# Tuning a minibinder for acylphosphatase

The target is an acylphosphatase from Planctomycetia, possibly one domain of a longer protein.

Target sequence: MNESHSPAGEPGSAAPLRRVRARFTGRVQGVGFRATVRALALQLGRISGWVRNDADGAVTMEAQGDNQRVSALLDAIRREMAGNIRSTVTSEAAPQHPESGFDIRY

Starting binder, 78 residues: MVRRLTFEYPEGGYEVTAIFESQDGDIYTFRVEVRQRGETKTYTVTFDLIPAKVTEAQMEELLEKAAEDVLAFIPASQ

This is the structural model for those sequences.
């Protein structure tokens, strides 16, 4: 029973998923941070989740996809927003089924 | 140099251990373990723009800050 990790070309369904929740602090609101996160997630592909501004000035994200894509998103955010981020807290979260798209939340 | 500290936060019943894991230039990464009601959850904290060389007192401050940042991340009433 040997199967590829992408059987039958079905994107995003039933795959083993990693979900992370992350909170970014620093100069992260009013600088295009949420739009950048969404663009990076869409560019990488097969990442679902959301990003929002928090009332206290931080930004919170949840992102879901395979391990490599989630890790790549976090790395890309750090590189793209390096001068803006002072701290990042990240934890594992329970995957959500079903979920598609990557949205900015309010 | 100290590489881990444990903090107790009686409000909420948390025991928090912050552990220095790695440094890449001016980026410091910590693992933070939060124990509450017999369960342990693990978090990662990264601080940017930290001097590439820190004193022991500065490391203790970063360990404490990492623990505090995780507690602010945890929903208080969920």
């Amino acid at each position: 029973m040997n199967e590829s990790h992408s059987p039958a070309g079905e994107p995003g369904s039933a795959a083993p998923l990693r979900r992370v929740r992350a909170r970014f602090t620093g100069r992260v609101q009013g600088v295009g941070f949420r739009a950048t996160v969404r663009a990076l997630a869409l560019q990488l592909g097969r990442i679902s989740g959301w990003v929002r501004n928090d009332a206290d000035g931080a930004v919170t994200m949840e992102a879901q996809g395979d391990n490599q894509r989630v890790s790549a998103l976090l790395d890309a955010i750090r590189r793209e927003m390096a001068g803006n981020i002072r701290s990042t807290v990240t934890s594992e979260a329970a995957p959500q089924h079903p979920e598609s798209g990557f949205d900015i939340r309010y | 140099m100290v590489r881990r500290l444990t903090f107790e936060y009686p409000e909420g019943g948390y025991e928090v251990t912050a552990i220095f894991e790695s440094q890449d230039g001016d980026i410091y990464t910590f693992r933070v373990e939060v124990r509450q009601r017999g369960e342990t959850k693990t978090y990662t904290v990264t601080f940017d723009l930290i001097p590439a060389k820190v004193t022991e007192a500065q490391m203790e401050e970063l360990l404490e800050k990492a623990a505090e940042d995780v507690l602010a991340f945890i929903p208080a009433s969920q």

The site centers on the target strand running from Arg86 to Glu92, with nearby strand residues Arg21 to Arg23 and helix residue Arg78. The binder's fourth strand pairs with it through backbone hydrogen bonds, and the binder's helix lies alongside.

All structures and binding outcomes here are computed, not measured. Each mutant is built on the baseline, the best design so far, and replaces it only if predicted to bind better.

## 1. Thr44→Tyr + Thr46→Gln

These binder strand residues form backbone hydrogen bonds with target Thr90 and Thr88, respectively. A colleague expects the mutant to bind more poorly than the baseline. Is that so?

No, predicted binding is comparable. Both bonds persist, Gln46 hydrogen-bonds to target Arg78, and binder Tyr43 loses touch with target Val89. Backbone pairing can probably accommodate varied side chains here.

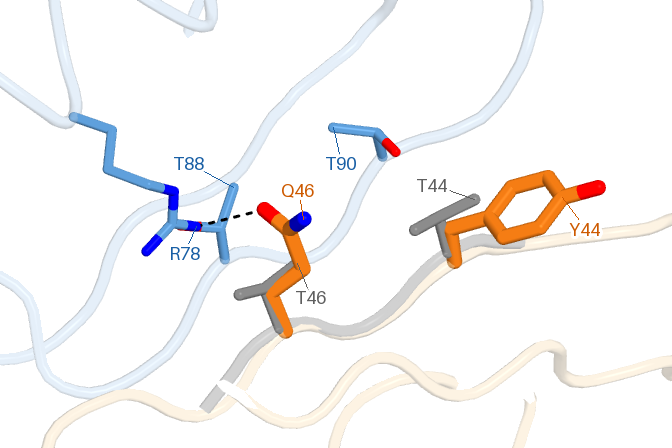
Thr44→Tyr + Thr46→Gln near target Arg78, Thr88 and Thr90, with old side chains gray, new ones orange and target residues blue. Dashes in these pictures mark polar contacts in a single prediction; the text goes by what most predictions agree on, which may be fewer bonds.

## 2. Tyr43→Phe + Asp48→Glu

On the pairing strand, binder Tyr43 rests against target Val89 and Ser91, while Asp48 touches target Ile85 and pairs with Arg86's backbone. Is binding impaired?

No, it is predicted to be preserved. Both replacements keep these contacts, suggesting that Tyr43's hydroxyl is dispensable.

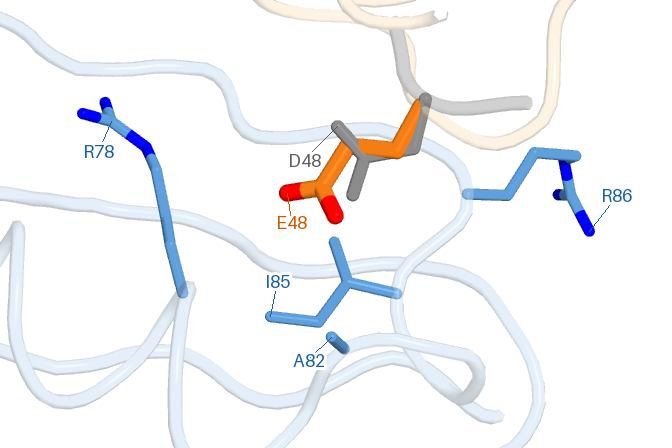
Asp48→Glu near target Ala82, Ile85 and Arg86.

## 3. Tyr43→Thr + Thr46→Gln

Binder Tyr43 covers target Val89 and Ser91, and Thr46 pairs with target Thr88. Does this mutant bind more tightly than the baseline?

No, far less tightly, by prediction. Thr43 reaches only Ser91, Gln46 again bonds to target Arg78, and binder Asp69 loses its hydrogen bond to target Ser87. Since mutant 1 tolerates Gln46, losing the aromatic ring is the likelier cause.

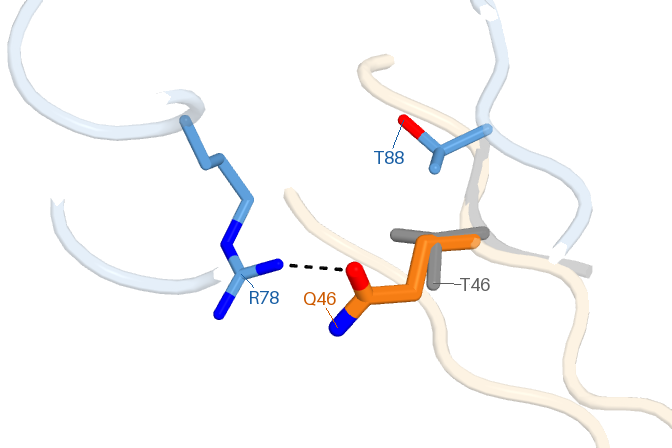
Thr46→Gln beside target Arg78 and Thr88.

## 4. Val45→His + Asp69→Ala

Binder Val45, on the pairing strand, contacts target Val89, and helix residue Asp69 hydrogen-bonds to target Ser87. Is my colleague right to expect poorer binding?

Yes, predicted binding is far poorer. His45 keeps the Val89 contact and takes over bonding to Ser87, Ala69 only grazes Val89, and binder Asp48 gains side contact with target Arg86. A bulky polar ring may suit this spot poorly, or Asp69 may be hard to replace.

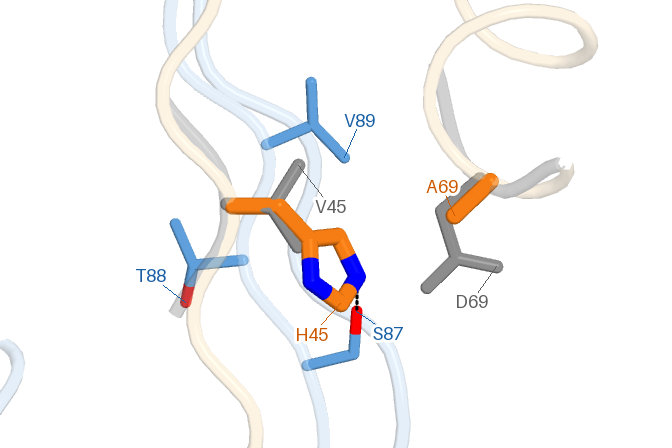
Val45→His + Asp69→Ala by target Ser87, Thr88 and Val89.

## 5. Ile27→Phe + Asp48→Glu

Binder Ile27, on the third strand, leans against target Arg78, and Asp48 meets target Ile85 and Arg86. Does binding suffer?

No, it holds in the model. Phe27 still meets Arg78. Glu48 keeps its backbone pairing and trades Ile85 for contact with target Ala82 and a hydrogen bond to Gly83's backbone. This end of the interface seems accommodating.

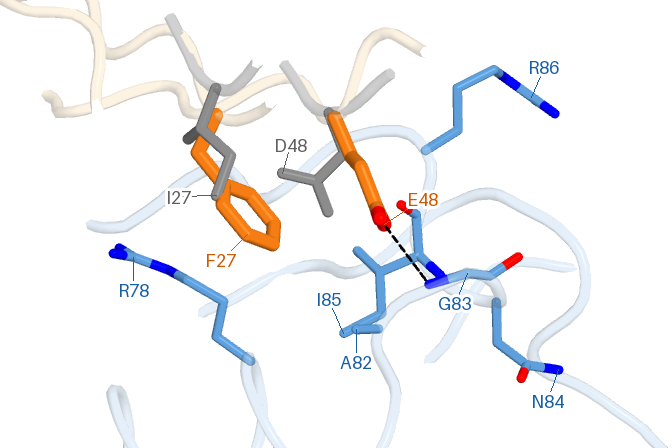
Ile27→Phe + Asp48→Glu near target Arg78, Ala82, Gly83 and Arg86.

## 6. Tyr43→Glu + Phe73→Trp

Binder Tyr43 touches target Val89 and Ser91, as does helix residue Phe73, which also lies against target Arg21, Ala22 and Arg23. Is the mutant a tighter binder?

No, it is predicted to be much weaker. Glu43 hydrogen-bonds to Ser91 but leaves Val89, and Trp73 loses Ser91. Either the charge or the larger ring could disturb this shared patch.

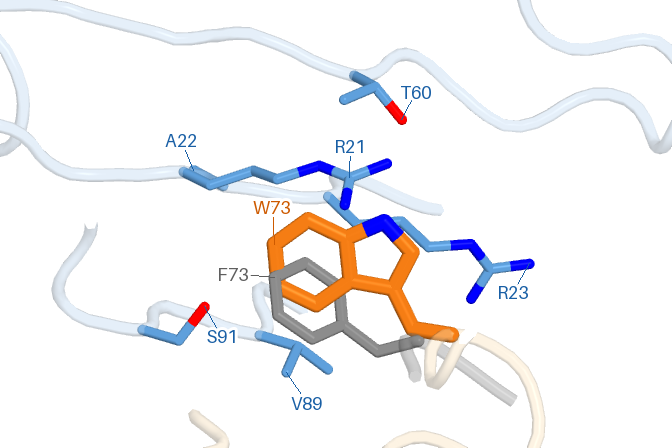
Phe73→Trp against target Arg21, Ala22, Arg23, Val89 and Ser91.

## 7. Val45→Glu + Asp48→Leu

Binder Val45 sits against target Val89, and Asp48 against target Ile85 and Arg86. My colleague suspects weaker binding. Would you agree?

Yes, the prediction is weaker. Glu45 only brushes target Ser87, Thr88 and Val89, Leu48 adds target Ala82, and binder Asp69 loses its bond to Ser87. A charge replacing a nonpolar contact is a plausible cause, though Leu48 could contribute.

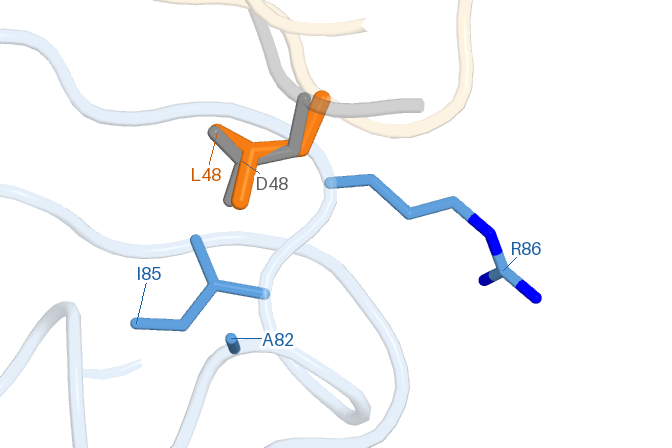
Asp48→Leu beside target Ala82, Ile85 and Arg86.

## 8. Thr46→Ile + Asp48→Ala

Binder Thr46 and Asp48 pair with the backbone of target Thr88 and Arg86, and Asp48 also touches Ile85. Do these changes impair binding?

Not at all; predicted binding is enhanced, and this mutant becomes the baseline. Both backbone bonds remain, while Ala48 gives up Ile85. The contacts do not explain the gain, although isoleucine's preference for strands may help.

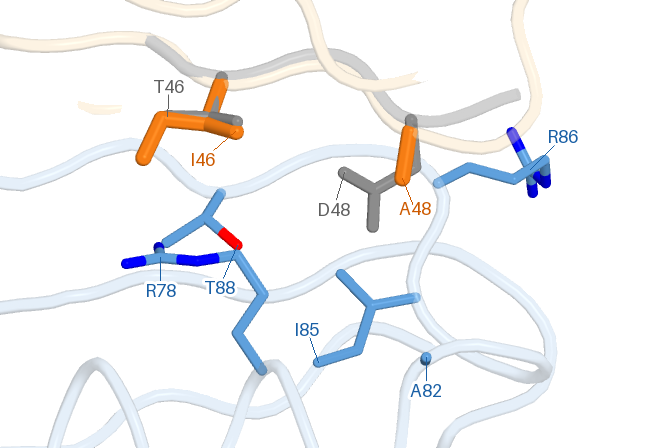
Thr46→Ile + Asp48→Ala near target Arg78, Ile85, Arg86 and Thr88.

## 9. Thr44→Ser + Leu49→Glu

Binder Thr44 pairs with target Thr90, and loop residue Leu49 skims target Ala82, Gly83, Ile85 and Arg86. Does the mutant bind more tightly than the new baseline?

No, about as tightly, by prediction. Ser44 keeps the pairing, and Glu49 remains peripheral, dropping Ile85. Neither side chain appears to contribute much.

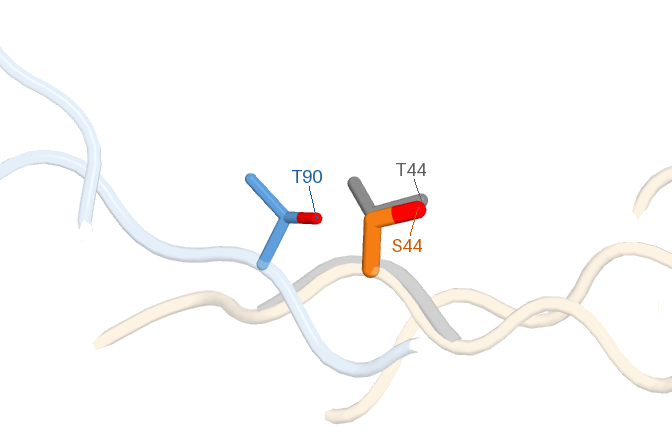
Thr44→Ser opposite target Thr90.

## 10. Phe47→Val + Gln78→Lys

Binder Phe47, on the pairing strand, rests on target Ser87, while the binder's terminal Gln78 has no lasting target contact. Is my colleague's guess of poorer binding borne out?

Yes, modelled binding is poorer. Val47 only grazes target Arg86 and Ser87, and Lys78 stays clear. The smaller side chain at 47 probably leaves the surface underfilled.

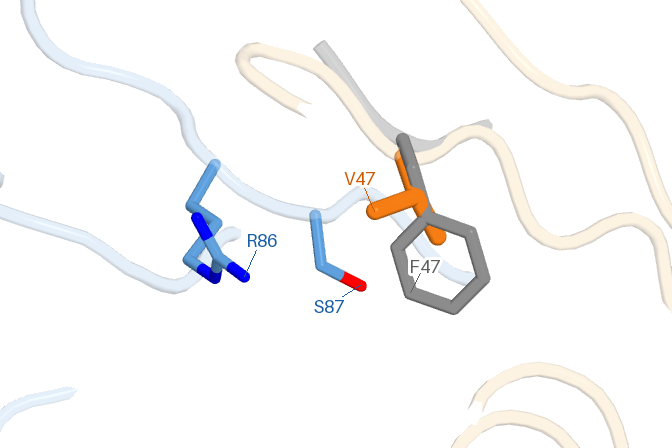
Phe47→Val by target Arg86 and Ser87.

## 11. Ile27→Lys + Ile46→Thr

Binder Ile27 now just brushes target Arg78, and Ile46 pairs with target Thr88. Is binding impaired?

Yes, it is predicted to be. Thr46 keeps the pairing, and Lys27 lies against Arg78. Like charges may repel there, and restoring threonine may undo part of the earlier gain, but the effects cannot be separated.

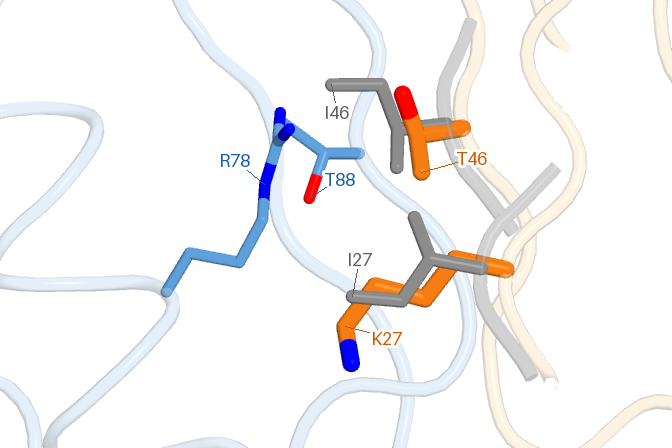
Ile27→Lys + Ile46→Thr near target Arg78 and Thr88.

## 12. Ile27→Thr + Pro75→Glu

Binder Ile27 lightly touches target Arg78, and helix residue Pro75 lightly touches target Arg21. Does this mutant bind more tightly?

Yes, it is predicted to, and it becomes the baseline. Neither new residue holds a target contact, but binder Ser77 gains a hydrogen bond to Arg21. Removing proline may let the helix end settle, though Thr27 could also matter.

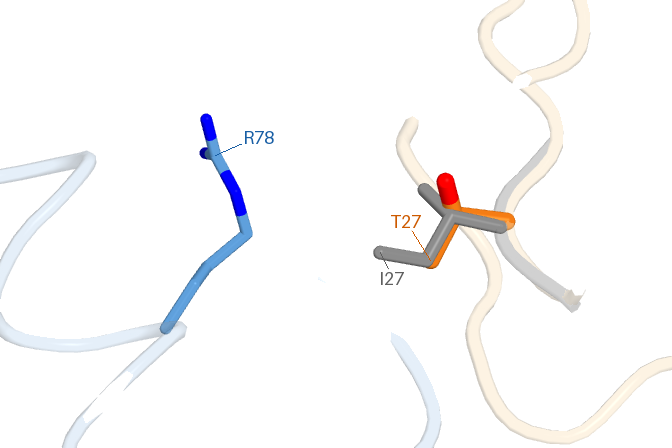
Ile27→Thr near target Arg78.

## 13. Thr42→Ile + Phe73→Tyr

Binder strand residue Thr42 grazes target Ser91, and Phe73 spans target Arg21 to Arg23, Val89 and Ser91. My colleague predicts a loss of binding strength. Do you?

The model does. Ile42 remains marginal, while Tyr73 hydrogen-bonds to Ser91 and Arg21's backbone but loses Ala22. The hydroxyl may shift the ring from a snug fit, at a cost the new bonds do not repay.

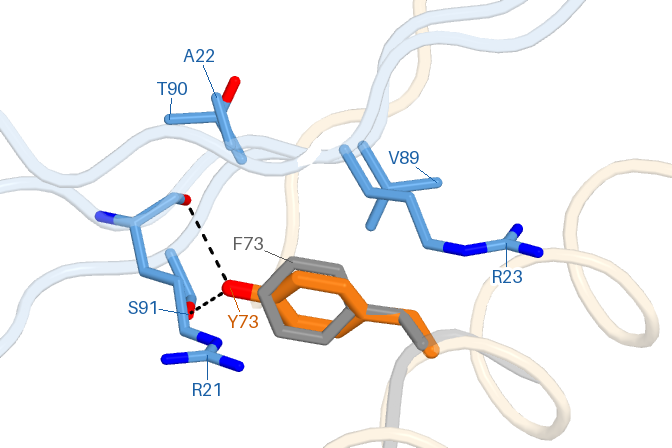
Phe73→Tyr among target Arg21, Ala22, Arg23, Val89 and Ser91.

## 14. Thr42→Gly + Lys65→Arg

Binder Thr42 has only slight contact with target Ser91, and helix residue Lys65 has no steady partner on the target. Is binding harmed?

No, it is preserved in the prediction. Gly42 still skims Ser91, and Arg65 comes near the like-charged target Arg86 without evident cost. Both positions seem peripheral.

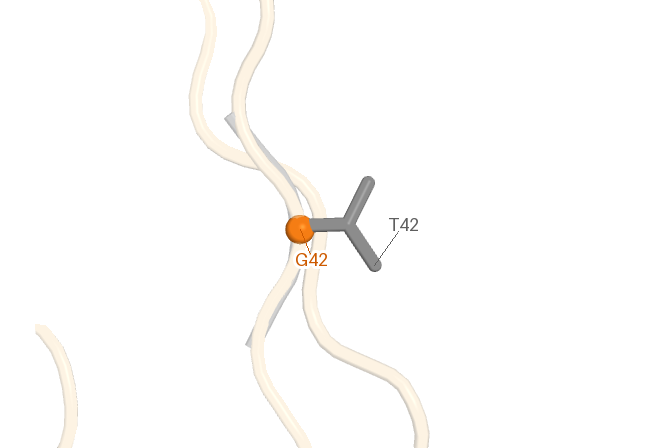
Thr42→Gly, with no target residue close enough to draw.

## 15. Lys41→Tyr + Lys65→Leu

Binder strand residue Lys41 brushes target Ser91 and Glu92, while Lys65 makes no lasting target contact. Is binding tighter?

No, it is computed to be less tight. Neither replacement engages the target steadily, so the contacts explain little. Lys41 may have offered some attraction to Glu92.

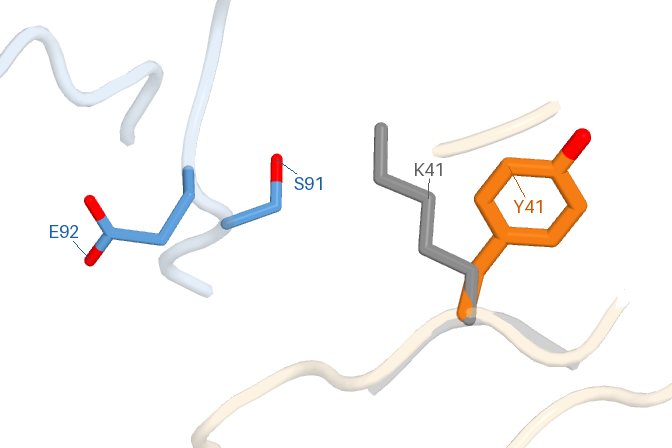
Lys41→Tyr near target Ser91 and Glu92.

## 16. Val45→Leu + Phe73→His

Binder Val45 and Phe73 both touch target Val89, with Phe73 also covering Arg21 to Arg23 and Ser91. Does the mutant bind more poorly, as my colleague thinks?

Yes, far more poorly in the model. Leu45 keeps Val89, and binder Val70 now reaches it too, but His73 loses Ala22 and Ser91, and binder Asp69's bond to target Ser87 disappears. A smaller polar ring and a longer neighbor may together distort the fit.

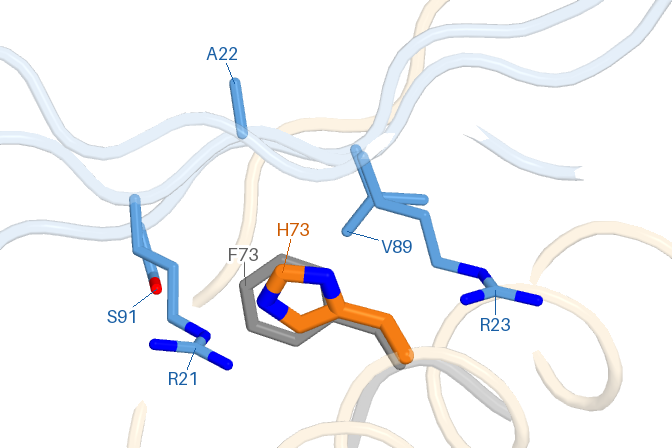
Phe73→His by target Arg21, Ala22, Arg23, Val89 and Ser91.

## 17. Tyr43→Glu + Leu49→Met

Binder Tyr43 lies over target Val89 and Ser91, and Leu49 skims target Gly83 and Ile85. Is binding impaired?

Yes, severely, by prediction. Met49 contacts target Arg86, and Glu43 again bonds to Ser91 while leaving Val89. Glu43 is shared with mutant 6, which points to the missing ring or added charge.

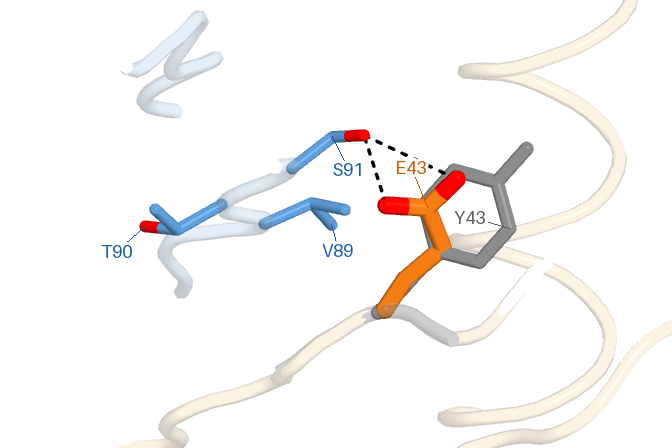
Tyr43→Glu beside target Val89, Thr90 and Ser91.

## What this target wants

The best design is mutant 12, carrying Ile27→Thr + Thr46→Ile + Asp48→Ala + Pro75→Glu. It is predicted to bind far better than the start, with a confidently modelled interface.

Final binder: MVRRLTFEYPEGGYEVTAIFESQDGDTYTFRVEVRQRGETKTYTVIFALIPAKVTEAQMEELLEKAAEDVLAFIEASQ

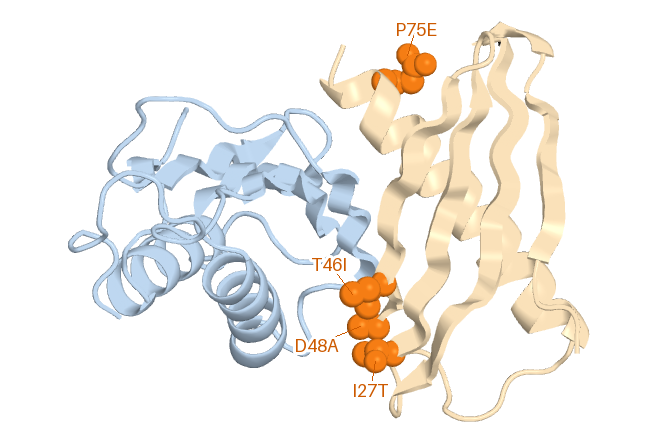
The final complex, with the target pale blue, the binder pale orange and changed side chains as orange spheres.

The predictions favor backbone pairing from binder positions 44, 46 and 48 to target Thr90, Thr88 and Arg86. Side chains can vary there, with the best design using Ala48 and Ile46, which also contacts target Arg78 in the final model.

Around target Val89, they favor an aromatic ring at binder position 43, compact nonpolar valine at 45 and phenylalanine at 73. Binder Phe47 and Asp69 engage target Ser87, and binder Ser77 bonds to target Arg21.

Since changes come in pairs, individual credit remains an inference. Still, the predictions argue against small or charged residues at 43, larger or polar ones at 45, other rings at 73, a smaller side chain at 47 and lysine beside target Arg78. Extra hydrogen bonds do not appear to compensate for disturbed nonpolar packing.